Study questions on a designed binder for the PTS EIIA type-1 domain of Vagococcus entomophilus

The target is a PTS EIIA type-1 domain-containing protein from the bacterium Vagococcus entomophilus; the sequence shown may be one domain of it. Such domains relay phosphate in bacterial sugar uptake.

Target sequence: MALYAPIHGKILALEGLRPHPLAKKLVGDGFAVLPFQGKVVAPFEGKIEAILANNHTIVLIEKNGLKVLIHIGVNTKQAPMEYFTLQRNVGDTVFPGEELVHFDLVKLKENGYDSRTMVIFPEVFMEQQLSIYARNEVRELEFLGEIFEGVTE
Starting binder, a helical miniprotein of 90 residues: NDDDDDDEDDEKAIEVLKKIIKLLKKAIEKGLSKEDWEEIIEVAEKELEIVEDEEFQDALEIIIAFGLFAKGYPKKRIEEILEFLEEIVK

The predicted pose of the binder on its target:
Amino acid sequence: MALYAPIHGKILALEGLRPHPLAKKLVGDGFAVLPFQGKVVAPFEGKIEAILANNHTIVLIEKNGLKVLIHIGVNTKQAPMEYFTLQRNVGDTVFPGEELVHFDLVKLKENGYDSRTMVIFPEVFMEQQLSIYARNEVRELEFLGEIFEGVTE
Amino acid sequence: NDDDDDDEDDEKAIEVLKKIIKLLKKAIEKGLSKEDWEEIIEVAEKELEIVEDEEFQDALEIIIAFGLFAKGYPKKRIEEILEFLEEIVK
Repeated sequence: MALYAPIHGKILALEGLRPHPLAKKLVGDGFAVLPFQGKVVAPFEGKIEAILANNHTIVLIEKNGLKVLIHIGVNTKQAPMEYFTLQRNVGDTVFPGEELVHFDLVKLKENGYDSRTMVIFPEVFMEQQLSIYARNEVRELEFLGEIFEGVTE
Repeated sequence: NDDDDDDEDDEKAIEVLKKIIKLLKKAIEKGLSKEDWEEIIEVAEKELEIVEDEEFQDALEIIIAFGLFAKGYPKKRIEEILEFLEEIVK
């Protein structure tokens, strides 16, 4: 399955965000982005399954069942709630490019918050593998990698 | 001495985490119902809104994420989550 960027920024390896438990892949494999813009968009057609208030975390289910967790920032739970503006509600159907959350990247930076955003695929731990081909900057909806069945040759 | 609101919130978070750890240990042995998972998620979400300690916030977030996707997780992954949580409450 082709993967597209939900946020404009610089691609990072999850390992670089340790010791955060999501970066330890306890929930699943994934990647991170250092955002250049304070906007998260739907990377696919799907549905918003959950939004976690204190973590600014969005849980999406792709129309064919791929599950994605998007965690905005590393320790941004302590940031003022006014820095984050929801554009959608739990249960909404979304299409690629539809805005999900705006966040005030300038305010986060000015107040010393870490804006690096994690994108986690909880189901990538069984028969699936994640490959990220993008190396530097990705724009919203730019092809960046894939998830495929982990059949060894 | 400042054992008022902030200290009581941390102690409450530890108690919530210990309760969840017991439920996860039961899940390894016997499984948990859909209703049990929904309760764990609800309790963790409510506590996450009030706890200020970053380490407890991370623990609660992991529990919620795990609970939302637990259906396919192997026993070894649950054990890894438990190991992480037990270090937090020590």

Both the structures and the verdicts below are computed, not measured in a laboratory. Whether any of these designs really binds is unknown.

The site on the target mixes greasy and polar ground. Strands offer Leu52, Val59 and Leu69, with Lys67 and His71 among them. Pro21 and Leu22 lie on a helix, and loops bring Leu26, Val27, Asn75, Lys77, Pro122 and Phe125. The starting binder meets this surface mostly with its third helix, helped by the fourth. Each mutant below is compared with the current lead, which at first is the starting design.

Q: Rate the mutant with the replacements I62T and F69V, both on the binder's helix 3: helps, hurts, or neutral?

A: It is predicted to help, and both replacements are carried forward. Ile62 packs on the target's Pro21 and Leu22; Thr62 keeps only Pro21. Phe69 packs on the target's Val59, Lys67 and Pro122; Val69 keeps Val59 and Pro122, and its backbone hydrogen-bonds to Lys67. Binder Arg77 also gains a hydrogen bond to the backbone of Pro122. Perhaps the smaller side chains fit more easily here, but the pair can't be separated.

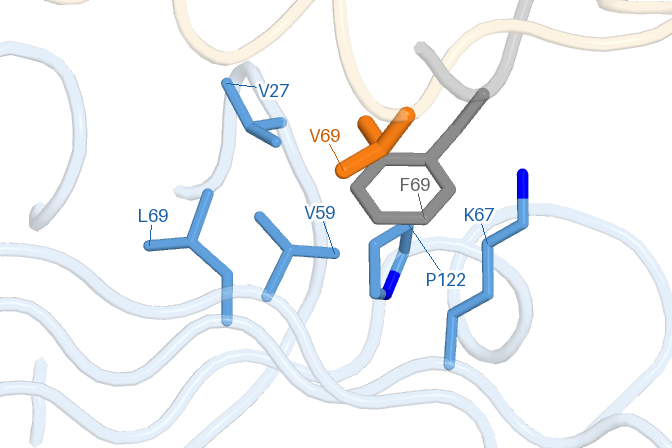
Close-up of F69V with the target's Val27, Val59, Lys67, Leu69 and Pro122; the old side chain is gray, the new one orange and the target's residues blue. Dashes in these pictures mark polar contacts in a single prediction; the text goes by what most predictions agree on, which may be fewer bonds.

Q: Is the E54H and L68V variant, changed at two helix 3 positions, going to bind the target worse?

A: No, better, by prediction, and it becomes the current lead. Glu54 makes only slight contact with the target's Asn75, whereas His54 packs against it. Val68 holds the same contact with the target's Leu52 that Leu68 has. Nearby, binder Asp58 trades its salt bridge with Lys77 for a hydrogen bond to Asn75. The ring of histidine may simply offer more surface to Asn75 than glutamate does, though either replacement could be responsible.

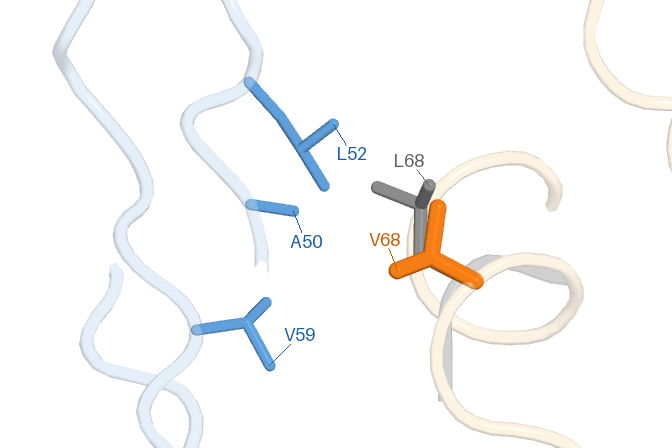
Close-up of L68V with the target's Ala50, Leu52 and Val59.

Q: I'm sorry to bother you, but could you say whether E61D on helix 3 together with R77P on helix 4 is a favourable change for binding the target?

A: No, the prediction is unfavourable, and the current lead stays. Asp61 gains a hydrogen bond to the target's His71, where Glu61 has only light contacts. Arg77 hydrogen-bonds to the backbone of the target's Val27 and packs on Phe125; Pro77 hardly meets Phe125. Binder Lys76 takes up bonds to the backbone of Val27 and Pro122, but His54 and Asp58 lose Asn75. A likely cost is that proline has no long, charged side chain to replace arginine's.

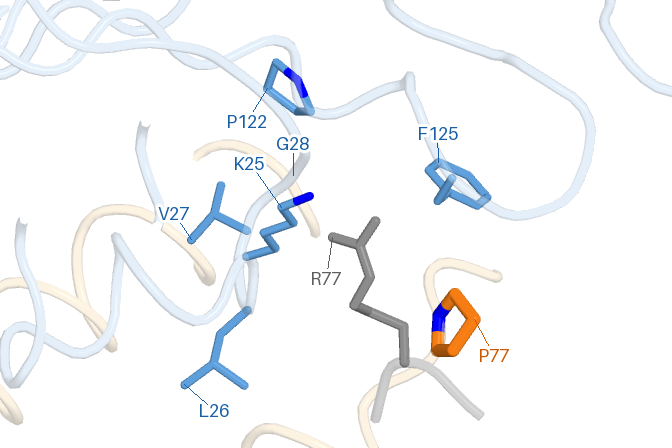
Close-up of R77P with the target's Lys25, Leu26, Val27, Gly28, Pro122 and Phe125.

Q: Evaluate the mutant with T62R on helix 3 and E80K on helix 4: better binder, worse binder, or equivalent?

A: It is predicted to be a much worse binder, so the lead is unchanged. Thr62 packs on the target's Pro21, and Glu80 lightly touches Leu26. The mutant has no reliably modelled placement on the target, so there are no new contacts to read. One inference is that a long, charged arginine suits the spot beside Pro21 poorly, but E80K may share the blame.

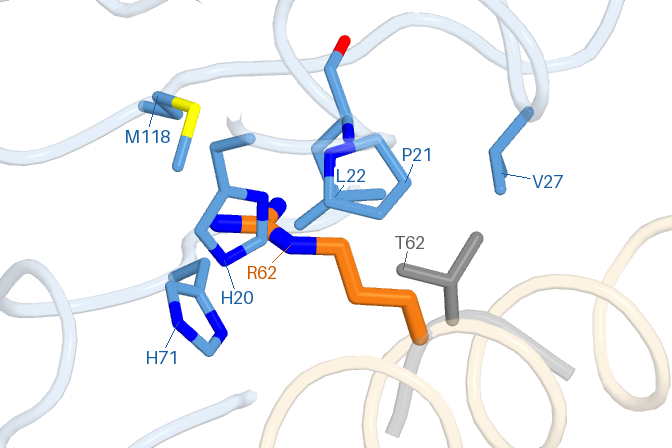
Close-up of T62R, laid onto the earlier design's pose, with the target's His20, Pro21, Leu22, Val27, His71 and Met118.

Q: Rate the replacements A59L and E61N, both on helix 3: helps, hurts, or neutral?

A: Together they are predicted to hurt, and neither is kept. Leu59 packs on the target's Pro21, which Ala59 only grazes. Asn61 retains a faint contact with Ala53 but loses those of Glu61 with His71 and Lys77. Elsewhere, binder Asp58 loses Asn75, Arg77 loses the backbone of Val27, and Phe84 loses Pro21. The bulkier leucine may crowd out Phe84 at Pro21, so a gained contact need not be a net gain.

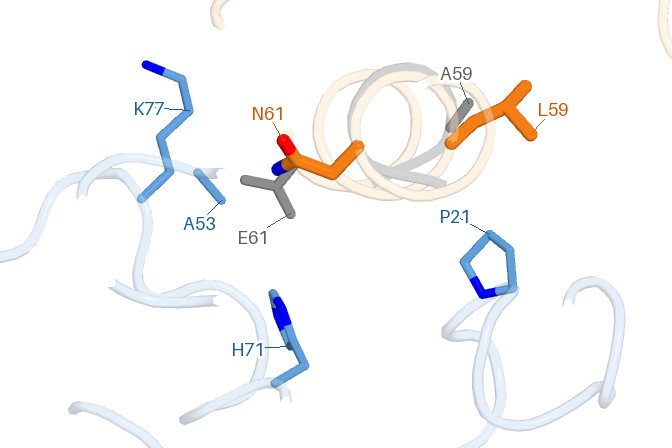
Close-up of E61N and A59L with the target's Pro21, Ala53, His71 and Lys77.

Q: Is the variant with E49A on helix 2 and V69A on helix 3 going to bind the target worse?

A: Yes, worse, as far as the prediction goes, and the current lead stands. Residue 49 brushes the target's Lys77 before and after. Val69 packs on Val59 and Pro122; Ala69 keeps Pro122, loses Val59 and gains a backbone hydrogen bond to Lys67. Alanine may be too small to fill the space, but losing glutamate's negative charge near Lys77 could matter as well.

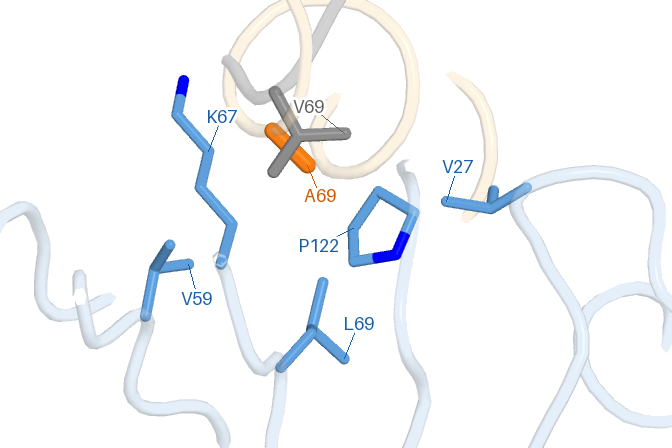
Close-up of V69A with the target's Val27, Val59, Lys67, Leu69 and Pro122.

Q: I'm sorry to bother you again, but is D58N on helix 3 with F84Y on helix 4 a favourable change for binding the target?

A: Yes, it is predicted to be favourable, and both replacements join the current lead. Asn58, like Asp58, packs on the target's His20 and Pro21 and hydrogen-bonds to Asn75. Tyr84, like Phe84, packs on Pro21 and Leu26. The contacts therefore don't explain the gain. What changes is that residue 58 loses its charge and residue 84 adds a hydroxyl to its aromatic ring.

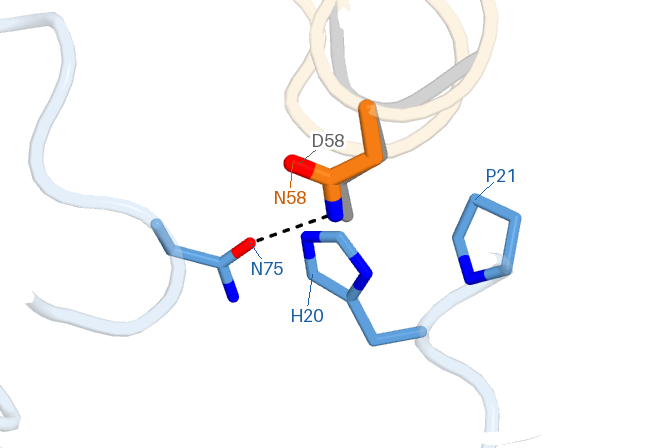
Close-up of D58N with the target's His20, Pro21 and Asn75.

Q: Evaluate E11K on helix 1 with Q57S on helix 3: better binder, worse binder, or equivalent?

A: Equivalent, by prediction, so the lead is not replaced. Residue 11 has no steady contact with the target in either form, and Ser57 still packs on Lys77 as Gln57 does. New contacts appear elsewhere, including binder Phe66 on Val27 and Tyr84 on Lys24, without a predicted benefit. The unchanged contacts at both positions fit a neutral result.

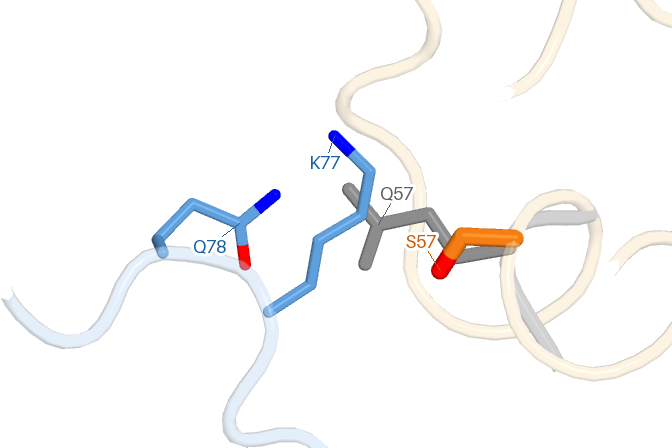
Close-up of Q57S with the target's Lys77 and Gln78.

Q: Rate the mutant with A65E on helix 3 and Y73F in the loop before helix 4: helps, hurts, or neutral?

A: Neutral is the prediction, and the current lead stays. Ala65 only skims the target's Leu52 and Leu69. Glu65 hydrogen-bonds to Thr57 and His71 and packs on Thr57 and Leu69. Phe73 packs on Pro122, where Tyr73 has no steady contact. Perhaps placing a charged glutamate beside greasy Leu69 costs about what the new bonds return.

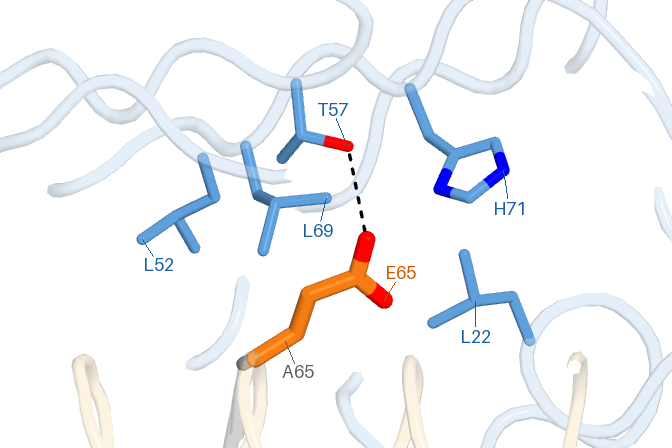
Close-up of A65E with the target's Leu22, Leu52, Thr57, Leu69 and His71.

Q: Is the variant with V69S on helix 3 and R77N on helix 4 going to bind the target worse?

A: No, about equally, the prediction says, and the lead remains as it is. Ser69 keeps Val69's backbone hydrogen bond to Lys67 and its packing on Pro122, but loses Val59. Asn77 still packs on Phe125 while giving up Arg77's bonds to the backbone of Val27 and Pro122. Binder Phe66 gains Val27 and Pro74 gains Met126, which may compensate. Losing Val59 is evidently not decisive by itself.

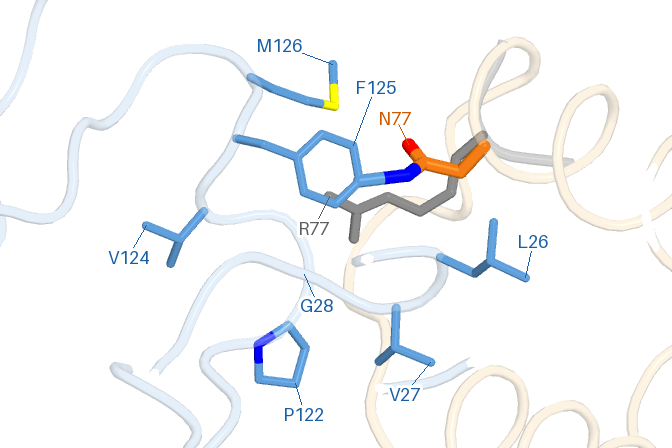
Close-up of R77N with the target's Leu26, Val27, Gly28, Pro122, Val124, Phe125 and Met126.

Q: I'm sorry to trouble you, but could you say whether K71N, in the loop after helix 3, with E80W on helix 4 is favourable for binding the target?

A: Neither favourable nor harmful, by prediction, so the current lead is kept. Lys71 forms a salt bridge with the target's Glu123, and uncharged Asn71 cannot; it only grazes Lys67. Trp80 packs on Phe125, which Glu80 just touches. An aromatic contact gained may offset a charge pair lost.

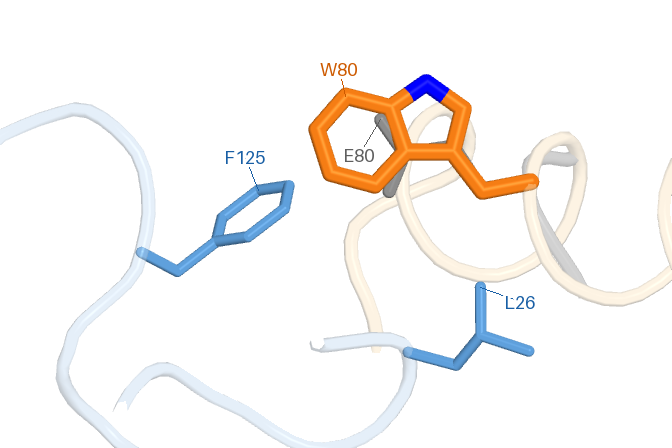
Close-up of E80W with the target's Leu26 and Phe125.

Q: Evaluate K71G with E80Y: better binder, worse binder, or equivalent?

A: Equivalent, again as a prediction, and nothing is carried forward. Gly71 has no side chain with which to keep Lys71's salt bridge to the target's Glu123, and it makes no steady contact. Tyr80 packs on Phe125, which Glu80 only touches. The same trade of charge for aromatic packing may explain the balance.

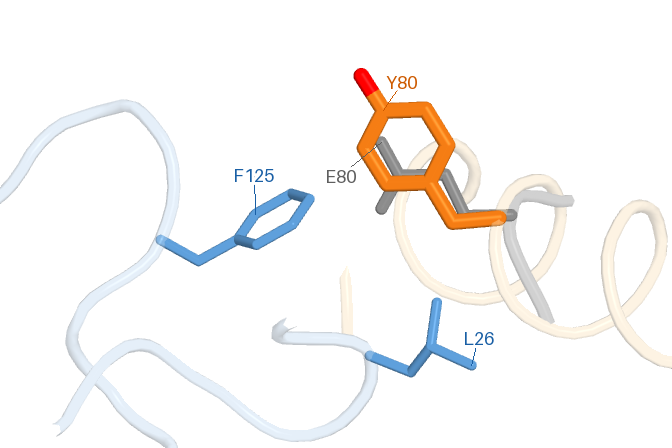
Close-up of E80Y with the target's Leu26 and Phe125.

Q: Rate V69Y on helix 3 with R77I on helix 4: helps, hurts, or neutral?

A: The mutant is predicted to hurt badly, and the lead is unchanged. Tyr69 packs on the target's Val59, Lys67, Leu69 and Pro122 and hydrogen-bonds to the backbone of the target's Val68 and Leu69, more than Val69 touches. Ile77 keeps Phe125 but, lacking a polar side chain, loses Arg77's bonds to the backbone of Val27 and Pro122. That loss may contribute, yet the contact list doesn't account for so large a drop.

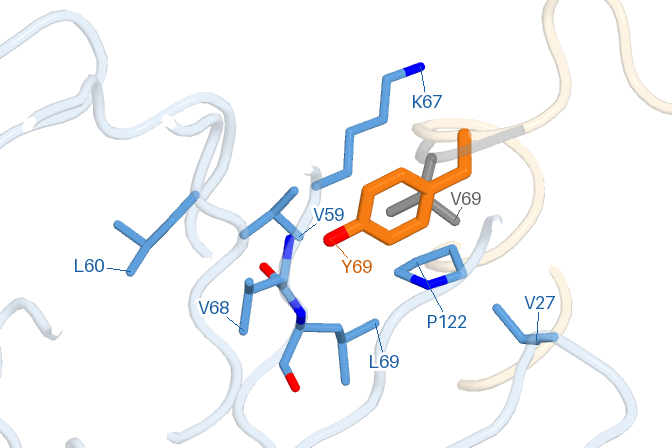
Close-up of V69Y with the target's Val27, Val59, Leu60, Lys67, Val68, Leu69 and Pro122.

Q: Is the variant with V69Y and E80Y going to bind the target worse?

A: Yes, worse, according to the prediction, and the current lead holds. Tyr69 again gains packing on the target's Lys67 and Leu69 and a bond to the backbone of the target's Val68. Tyr80 packs on Phe125, and binder Ile81 packs on Leu26. Since E80Y is neutral beside K71G, suspicion falls on V69Y; a bulky tyrosine may strain the fit despite its contacts.

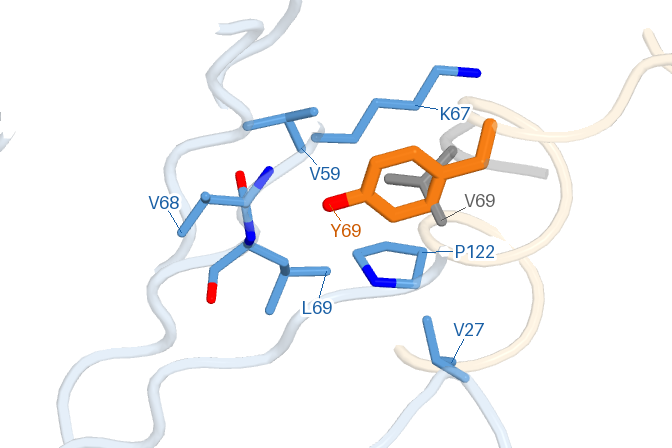
Close-up of V69Y with the target's Val27, Val59, Lys67, Val68, Leu69 and Pro122.

Q: I'm sorry to bother you, but is V69A on helix 3 with I81R on helix 4 a favourable change for binding the target?

A: No, strongly unfavourable in the prediction, so the lead stays. Ala69 keeps the backbone hydrogen bond to the target's Lys67 and the packing on Pro122, but loses Val59. Arg81 packs on Leu26 and hydrogen-bonds to its backbone, where Ile81 only brushes it. Exchanging a greasy side chain for a charged one beside Leu26 may cost more than those contacts return, though V69A may add to the damage.

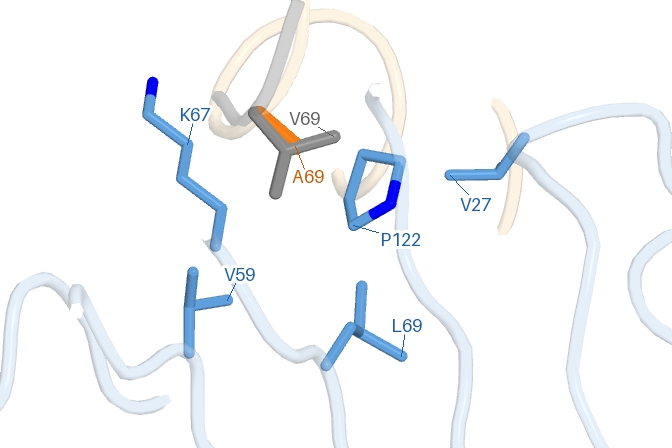
Close-up of V69A with the target's Val27, Val59, Lys67, Leu69 and Pro122.

Q: Evaluate H54Y with E61K, both on helix 3: better binder, worse binder, or equivalent?

A: A worse binder, by prediction, and the current lead is retained. Tyr54 packs on the target's Asn75 just as His54 does. Lys61 lightly touches His71, Thr76 and Lys77, and binder Asn58 gains a hydrogen bond to His20. A plausible cost is repulsion between Lys61 and the target's Lys77, both positive, but H54Y cannot be cleared.

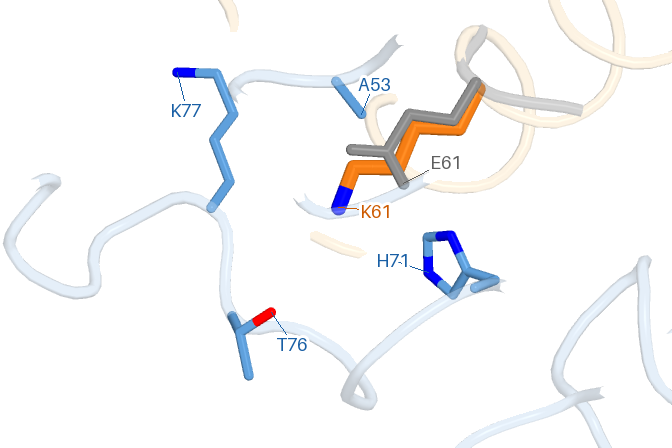
Close-up of E61K with the target's Ala53, His71, Thr76 and Lys77.

The best design overall is the lead set by D58N and F84Y, which also carries I62T, F69V, E54H and L68V. It is predicted to be far better than the starting binder.

Final binder sequence: NDDDDDDEDDEKAIEVLKKIIKLLKKAIEKGLSKEDWEEIIEVAEKELEIVEDHEFQNALETIIAFGVVAKGYPKKRIEEILEYLEEIVK

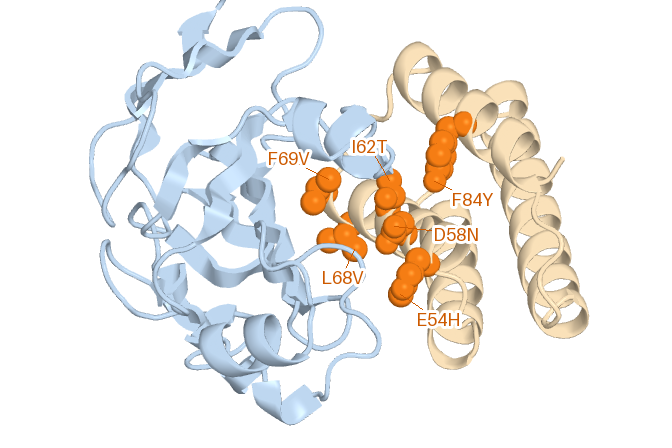
The whole final complex, with the target in pale blue, the binder in pale orange and the side chains that differ from the start as orange spheres.

What does this target want from a binder? The predictions favor a third helix that carries most of the interface with modest, well-fitted side chains. Position 69 does best with valine, against Val59 and Pro122: serine is tolerated in one pair, while alanine and tyrosine each sit in two losing pairs. Valine at 68 meets Leu52, and threonine at 62 meets Pro21, where arginine appears in a failed pair. Histidine at 54 and asparagine at 58 suit the polar ground around Asn75. Glutamate is worth keeping at 61, since aspartate, asparagine and lysine all come with losses, though never alone.

On helix 4, tyrosine at 84 covers Pro21 and Leu26, and arginine at 77 reaches the backbone of Val27 and Pro122. Asparagine is tolerated at 77 in one pair; proline and isoleucine fall in losing ones. Positions 71 and 80 look forgiving when an aromatic at 80 accompanies the loss of Lys71. Best avoided are bulk at 69 and, with less certainty, added positive charge at 61, 62 or 81. Above all, extra contacts do not guarantee a better predicted binder.